# Shaping a minibinder for an archaeal methyltransferase

The target is a putative ribosomal RNA large subunit methyltransferase H from Archaea, or possibly one domain of it.

Target sequence: MAIVTCCSIYVMGRVVVHLHGRAKDASFRASISDYANRLSTSGVTLVEHRNQTEPDVYLKEIADKNPDHNVILLEENGEQLDSLQYAEKLKQWSLDRCDTHLVVGPPGGFGPSSDPHTSISLGMITLPHELAAVVLLEQLYRAWTINKGLPYHRR

The binder is an 80-residue miniprotein, starting as: QDFLEVEDEDVIFQIPRNPADPEKGIRPARMLDKKTGILYDLDIYIDDNGEIKARDIDDGTIYTFEELPKAVQEAIKLAQ

Folding the sequences together gives this model.
């Protein structure tokens, strides 16, 4: 039985990646699915919201449904992390009593709703939101391999 | 239901107080080896001989109870 994938009574920290809509680009959608599948036993899960949802409603619903959990936004001006720091964060989140929600912004960003939330950045460059989702999931997979001692991360 | 956490200088270990599969008695646990930084995902169970085992869900390695760190052994006994 795959305990990590099917157990809602599993209270050790999960990491939930939230996307505003399913990726429209077929190549990005395939990459998102591939990395999410590779992460399926790690406690990282993917939730794809409706793409018509307004940015402040999208974030508010995530926060309201998870009031005691960590909600962290992906934003350009967030805390920048290298791959080893992502591995440390993933380790910390996995050991937390509460789940961590990593929220990828909608195409136009979060707007004013973002102010109360902690944020992390994927770098000093602007990325389309679908590519940001791919990059985040790849960094989480890379972080997971580092934490397992697997030969994926080279530098 | 919550989980039991124990920590010493060598390890952090977390185990749920109730089995995820009550019929098989499997407890999905996490163990951080602080020296190496490796995070293990383990199924803690009782085998057909009544002995406690830990199976690494990623590579299938099975550890005996005695092979686990002492703090982990104590945590498993407390979660029983």
């Amino acid at each position: 039985m795959a305990i990590v994938t099917c157990c809602s009574i599993y209270v050790m920290g999960r990491v939930v990646v939230h996307l505003h809509g399913r990726a429209k680009d077929a190549s990005f959608r395939a990459s998102i699915s591939d990395y999410a599948n590779r992460l399926s036993t790690s406690g990282v899960t993917l939730v794809e919201h409706r793409n018509q949802t307004e940015p402040d409603v999208y974030l508010k619903e995530i926060a309201d449904k998870n009031p005691d959990h960590n909600v962290i936004l992906l934003e350009e001006n967030g805390e920048q992390l290298d791959s080893l720091q992502y591995a440390e964060k993933l380790k910390q989140w996995s050991l937390d009593r509460c789940d961590t929600h990593l929220v990828v912004g909608p195409p136009g960003g979060f707007g004013p709703s973002s102010d109360p939330h902690t944020s992390i950045s994927l770098g000093m460059i602007t990325l389309p939101h679908e590519l940001a989702a791919v990059v985040l999931l790849e960094q989480l997979y890379r972080a997971w391999t580092i934490n397992k001692g697997l030969p994926y991360h080279r530098r | 239901q919550d989980f039991l956490e124990v920590e010493d200088e060598d390890v952090i270990f977390q185990i749920p107080r109730n089995p995820a599969d009550p019929e098989k008695g499997i407890r999905p646990a996490r163990m951080l080896d602080k020296k190496t930084g490796i995070l293990y995902d383990l199924d803690i169970y009782i085998d057909d001989n009544g002995e406690i085992k830990a199976r690494d869900i990623d590579d299938g390695t099975i550890y005996t109870f005695e092979e686990l760190p002492k703090a982990v052994q104590e945590a498993i006994k407390l979660a029983q």

The target's site combines loops, including S8–G13, T41–G43 and R97, with helical residues such as K91, S94, L95 and K148. Initially, the binder's R30 hydrogen-bonds to the target backbone, its F3, Q14 and L32 lie against target M12 or L95, and its D41 and D58 form salt bridges with target K148. Below, target residues are labelled as such; all others are the binder's.

Every structure and binding effect here is computed rather than measured, reflecting how a structure prediction model judges the interface.

## Candidate 1

What does E5→R/P16→A/R17→A do to the starting design?

Prediction: It is expected to enhance affinity, and becomes the running best. Positions 5 and 16 still only graze the target, and 17 stays clear. Elsewhere, I12 settles against target L95, while Q14 loses its hydrogen bond there. These contacts do not clearly explain the gain.

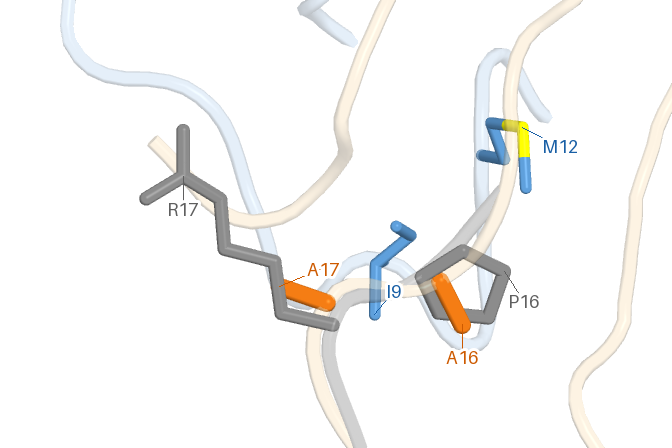
P16→A and R17→A with target I9 and M12, showing old side chains in gray, new ones in orange and target residues in blue. Here and below, any dashes link polar atoms that lie close in one sampled model; the text follows the consensus of the predictions, so the two can differ.

## Candidate 2

How does Q1→W/P28→M/R30→Y compare with the running best?

Prediction: The modelled interaction gets much weaker, and the binder cannot be placed reliably. R30 in the running best hydrogen-bonds to the backbone of target M12, S42 and S94, a network tyrosine probably cannot reproduce.

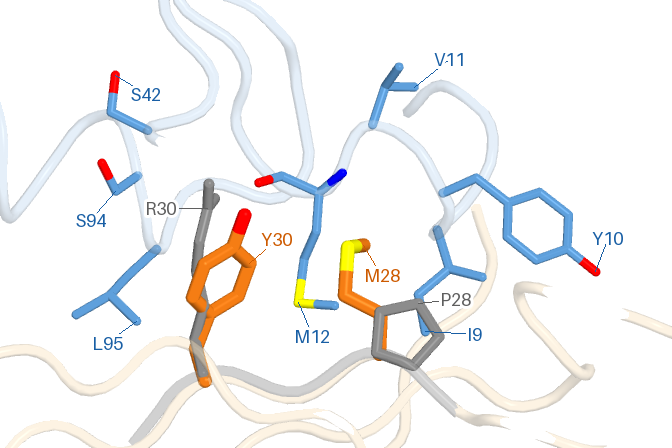
R30→Y and P28→M, overlaid on the earlier pose, with target Y10, M12, S42 and S94.

## Candidate 3

What follows from P19→N/A20→S/R30→N?

Prediction: Binding is predicted to weaken sharply. The binder shifts, and N30 rests against target M12 and L95 without arginine's backbone hydrogen bonds. Asparagine is polar but probably too short to bridge those partners.

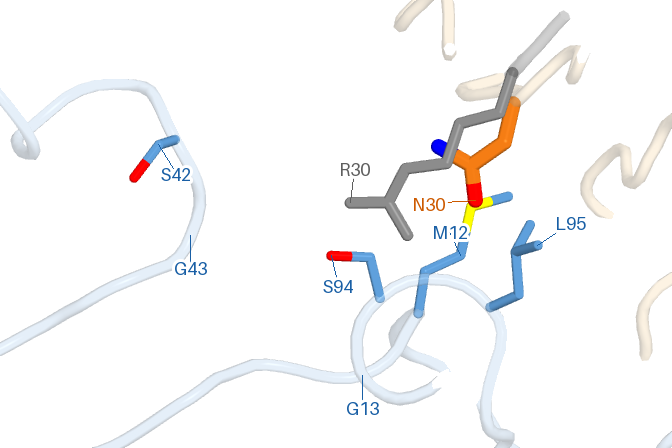
R30→N with target M12, S42, S94 and L95.

## Candidate 4

How does F3→K/N18→S/P19→S fare?

Prediction: These substitutions are expected to reduce affinity. K3 keeps phenylalanine's contacts with target M12 and R97 and adds hydrogen bonds to the backbone of target Y10 and D96, while the pose moves. The contacts leave the loss unexplained, a reminder that extra hydrogen bonds guarantee nothing.

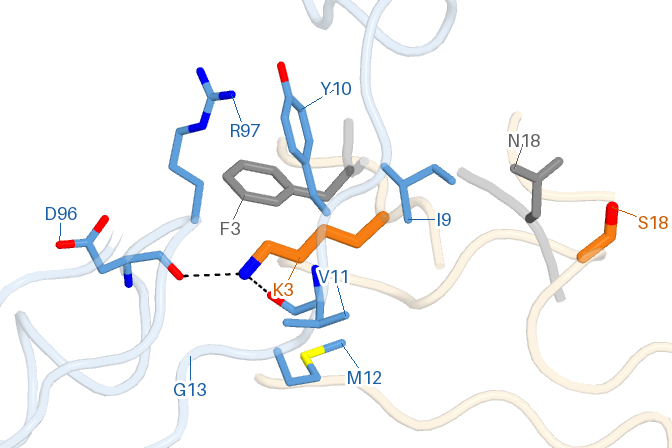
F3→K and N18→S with target Y10, M12, D96 and R97.

## Candidate 5

What is the effect of I15→K/A16→T/D58→R?

Prediction: The modelled interaction becomes far weaker. D58 gives up a hydrogen bond to target T41 and a salt bridge with target K148; in a shifted pose, R58 meets target L150 instead. Placing a positive charge near that lysine plausibly contributes.

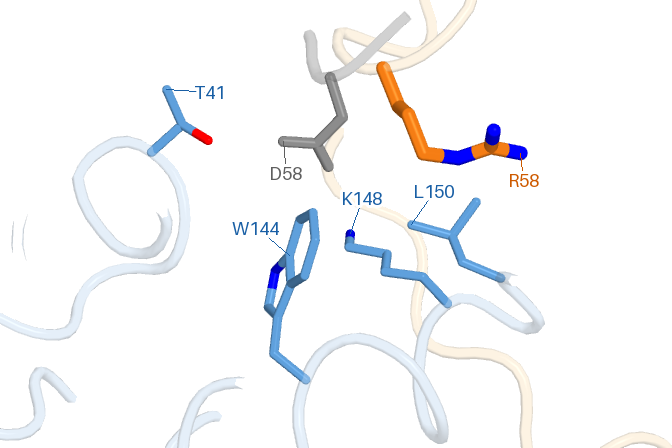
D58→R with target T41, K148 and L150.

## Candidate 6

Does A20→Y/R30→K/I38→V change the interaction?

Prediction: It is predicted to weaken binding. V38 retains contact with target K148, but the binder moves and K30 lies against target S94 and L95 without the backbone hydrogen bonds. Lysine keeps the charge, suggesting that arginine's branched hydrogen-bonding tip matters too.

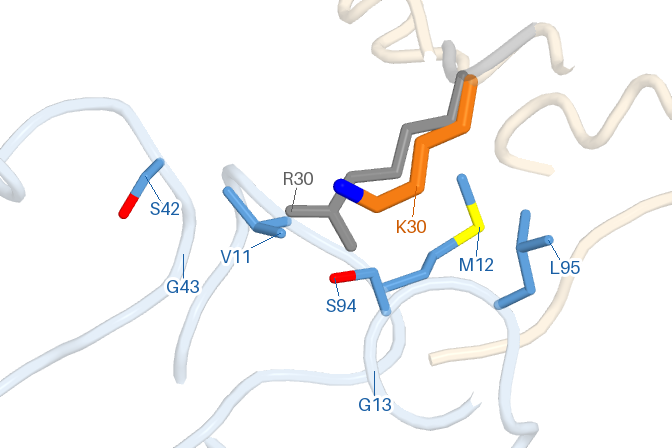
R30→K with target M12, S42, S94 and L95.

## Candidate 7

Where does F3→V/Q14→N/D41→G lead?

Prediction: A large reduction in affinity is expected. V3 loses contact with target R97, N14 only brushes target L95, and G41 cannot form the salt bridge to target K148, although D56 forms one in the altered pose. Any of these smaller residues could contribute.

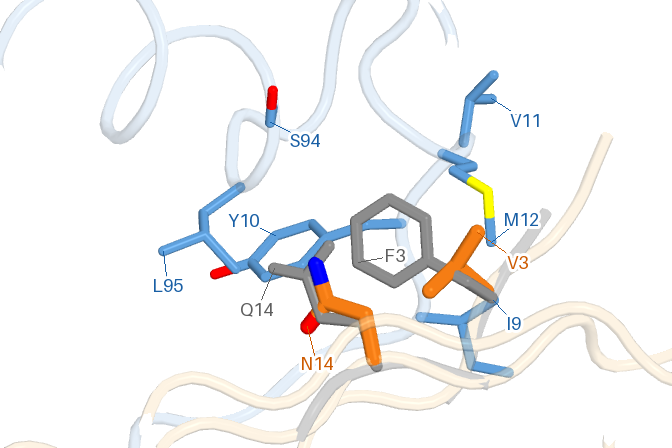
F3→V and Q14→N with target M12 and L95, the old binder overlaid on the new pose.

## Candidate 8

What happens with Q14→R/R30→E/I38→M?

Prediction: Binding is predicted to weaken greatly, with no dependable pose. Glutamate reverses the charge at 30 and cannot donate arginine's hydrogen bonds to backbone carbonyls, a likely cause that this candidate does not isolate.

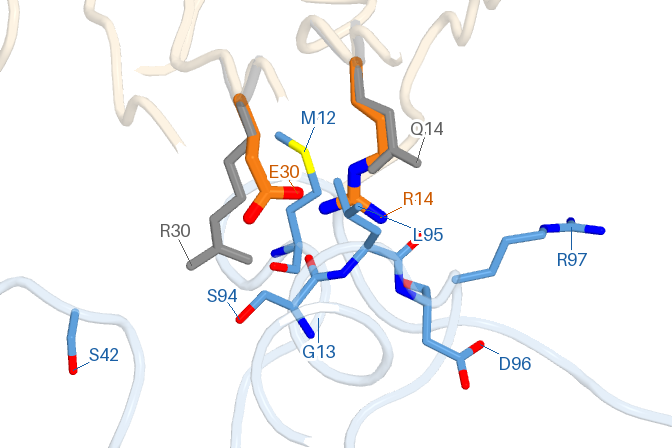
R30→E and Q14→R, overlaid on the earlier pose, with target M12, S42, S94 and L95.

## Candidate 9

How does the binder respond to D2→Y/R30→S/G37→P?

Prediction: The modelled interaction weakens severely, and placement becomes uncertain. Serine lacks arginine's reach, and proline may distort the backbone where G37 hydrogen-bonds to target K91.

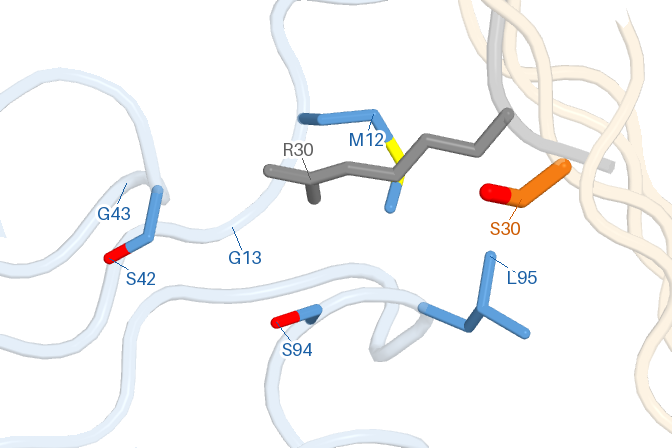
R30→S with target M12, S42 and S94.

## Candidate 10

What comes of F3→M/Q14→N/P28→Q?

Prediction: This set is predicted to strengthen binding and becomes the running best. Where proline only skims target M12, Q28 hydrogen-bonds to the backbone of target I9 and V11 and leans on target Y10. N14 trades glutamine's packing against target L95 for a hydrogen bond to its backbone and contact with target M12. M3 preserves phenylalanine's contacts. Amides plausibly suit this accessible backbone, though no substitution earns sole credit.

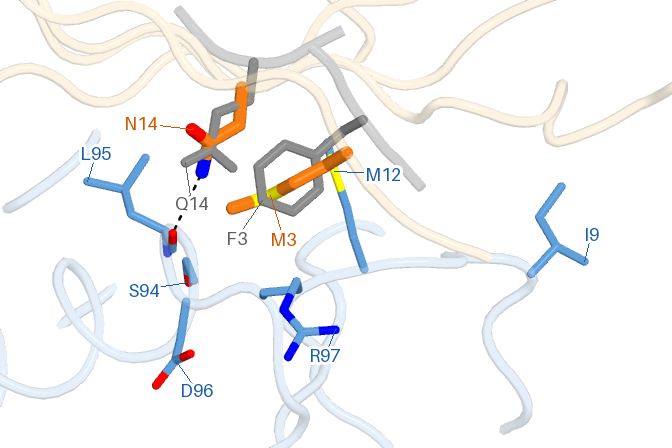
F3→M and Q14→N with target M12, L95 and R97.

## Candidate 11

What does D2→N/A16→M/R30→W do?

Prediction: Expected affinity falls steeply, and no reliable pose emerges. In the running best, R30 also reaches the backbone of target G13 and lies against target Y10. Tryptophan's rigid ring probably cannot substitute in this network.

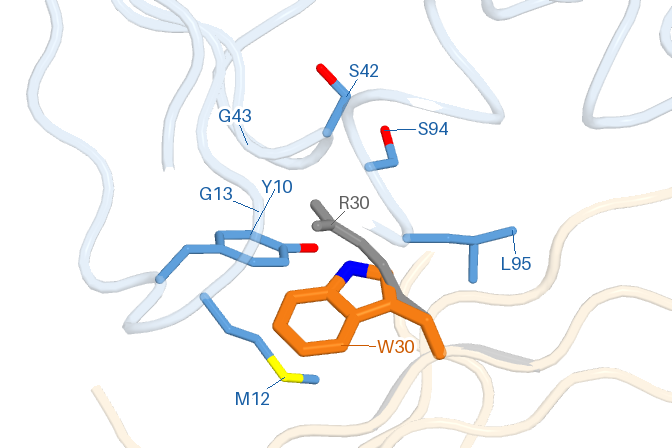
R30→W, overlaid on the earlier pose, with target Y10, G13, S42 and S94.

## Candidate 12

How does D2→E/M3→I/Q28→M compare?

Prediction: The modelled interaction is essentially unchanged, so the running best stays. I3 keeps contact with target M12 and R97. M28 loses glutamine's hydrogen bonds but lies along target Y10, V11 and M12, so nonpolar contact may compensate.

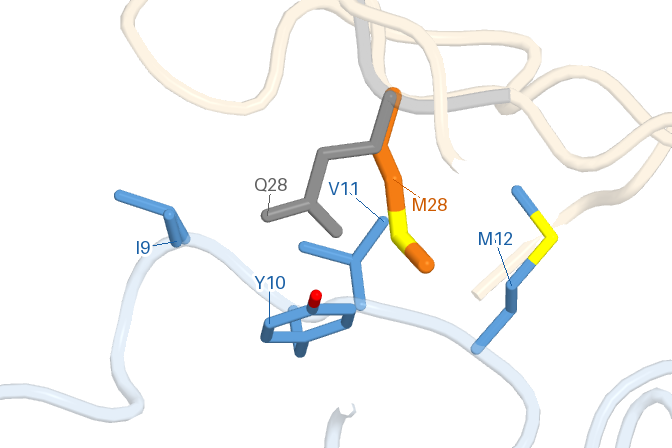
Q28→M with target I9, Y10, V11 and M12.

## Candidate 13

What results from I12→F/A20→V/D41→A?

Prediction: It is expected to reduce affinity greatly. F12 still meets target L95 and V20 makes no lasting contact, but A41 loses aspartate's salt bridge to target K148 and hydrogen bond to target Y10. Q28 and R30 also shed some hydrogen bonds, hinting that D41 steadies the wider interface.

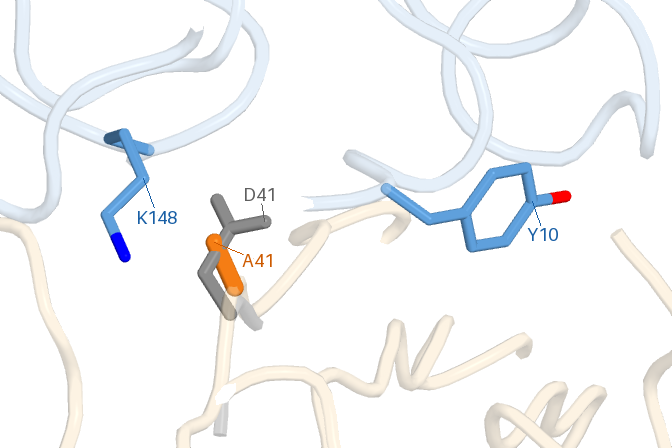
D41→A with target Y10 and K148.

## Candidate 14

Does Q28→D/L32→F/I57→V alter binding?

Prediction: The modelled interaction gets far weaker. D28 loses glutamine's hydrogen bonds and hardly reaches the target loop, perhaps because it is shorter and charged. F32 retains leucine's contacts, but G37 loses its hydrogen bond to target K91, which may also matter.

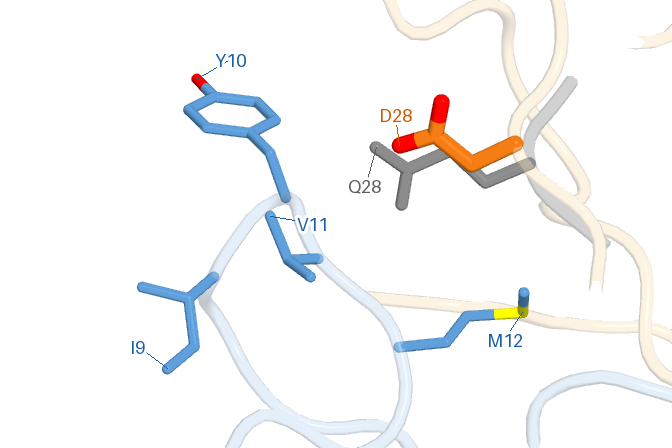
Q28→D with target I9, Y10, V11 and M12.

## Candidate 15

What about R30→A/L32→Q/D41→A?

Prediction: Much weaker binding is predicted, without a trustworthy pose. The alanines remove R30's hydrogen-bonding group and D41's charge, while a polar residue replaces the leucine beside target K91 and L95. Their effects cannot be separated.

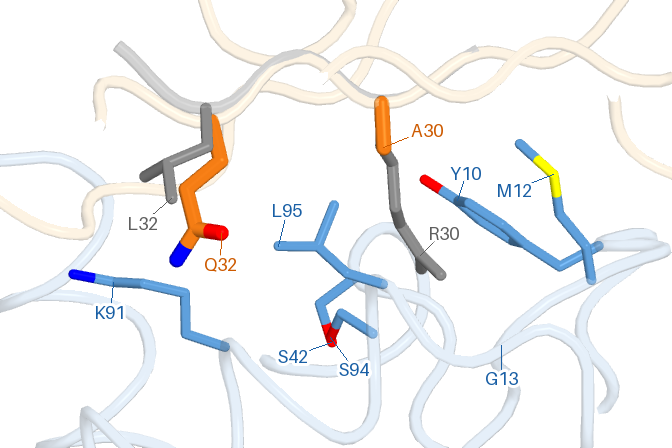
R30→A and L32→Q, overlaid on the earlier pose, with target M12, K91, S94 and L95.

## Candidate 16

How does N18→D/Q28→N/D41→E turn out?

Prediction: Expected affinity drops substantially. In a shifted pose, N28 loses glutamine's hydrogen bonds, and E41 meets target S42 instead of target Y10 and K148. Both keep their functional groups, so side-chain length probably matters at one or both positions.

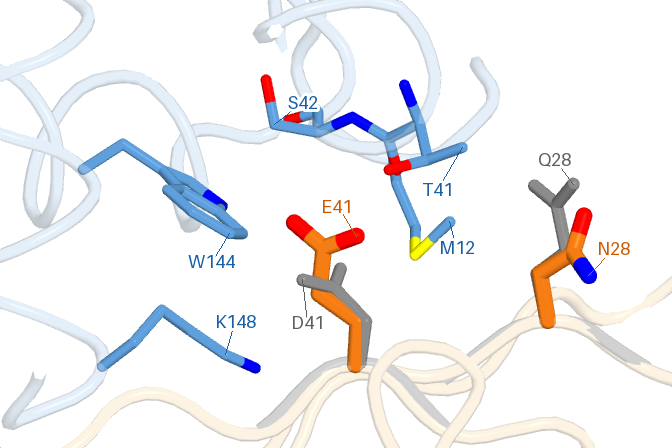
Q28→N and D41→E with target M12, S42 and K148, the old binder overlaid on the new pose.

## Candidate 17

What is the effect of V6→I/A20→V/D43→L?

Prediction: The modelled interaction gets stronger, making this the running best. Positions 20 and 43, previously without stable contacts, now both press against target I9, while I6 stays off the interface. Q28 also gains a hydrogen bond to the backbone of target M12. Covering the isoleucine with nonpolar side chains plausibly helps, though context matters: V20 makes no such contact in candidate 13.

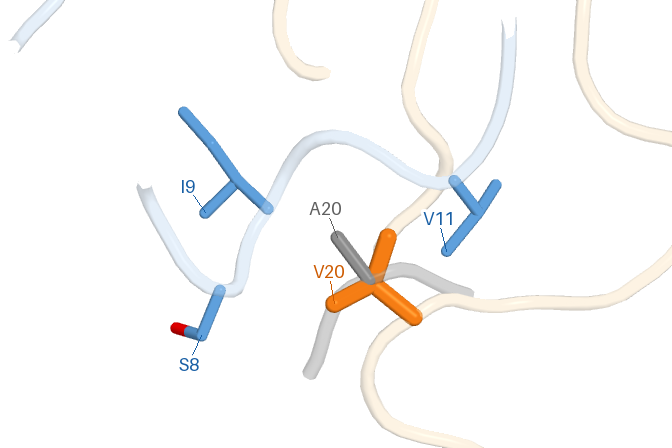
A20→V with target S8, I9 and V11.

## Candidate 18

Where does I12→L/Y40→L/L43→I lead?

Prediction: Expected affinity holds about level, and the running best is retained. L12 and I43 keep the contacts with target L95 and I9, respectively, and position 40 remains marginal. Leucine and isoleucine appear interchangeable at 12 and 43.

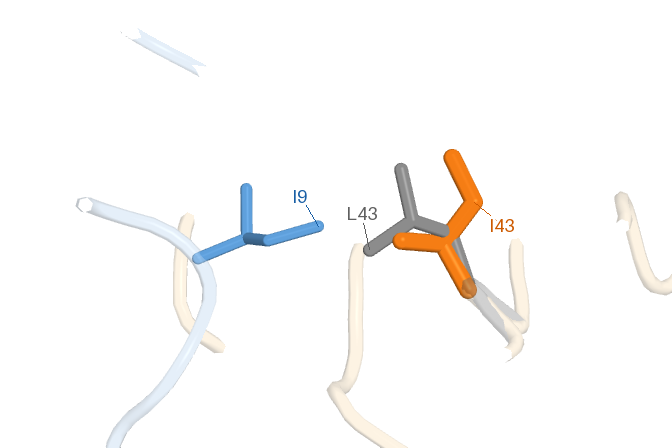
L43→I with target I9.

## What this target wants

The best design overall is candidate 17, predicted to bind far more strongly than the start. It carries the substitutions of candidates 1, 10 and 17.

Final sequence: QDMLRIEDEDVIFNIAANPVDPEKGIRQARMLDKKTGILYDLLIYIDDNGEIKARDIDDGTIYTFEELPKAVQEAIKLAQ

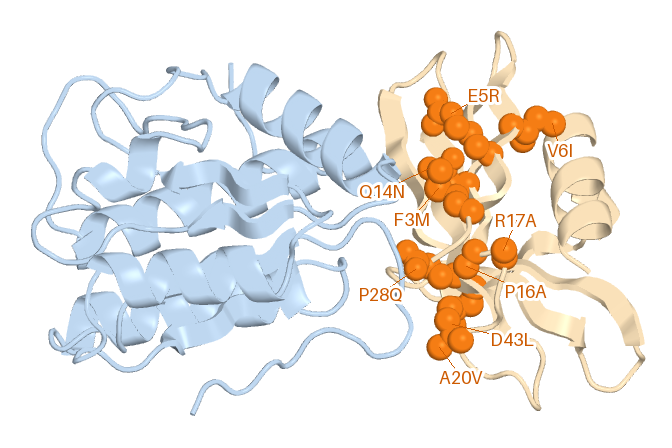
The final complex, with the target pale blue, the binder pale orange and side chains that differ from the start as orange spheres.

The predictions favor arginine at 30, bridging the backbone of target M12, G13, S42 and S94, and aspartates at 41 and 58, pairing with target K148. At 28 they favor a side chain long enough to engage the target loop, either glutamine or methionine.

Around this polar core they favor nonpolar contacts: methionine or isoleucine at 3 against target M12, aliphatic residues at 12, 32 and 39 against target L95, and V20 with leucine or isoleucine at 43 against target I9. N14 and the backbone of G37 and L39 supply further hydrogen bonds.

They disfavor replacing R30, even with lysine, removing or lengthening the acid at 41, reversing the charge at 58, and putting aspartate or asparagine at 28. Because every candidate combines substitutions, each of these preferences remains an inference.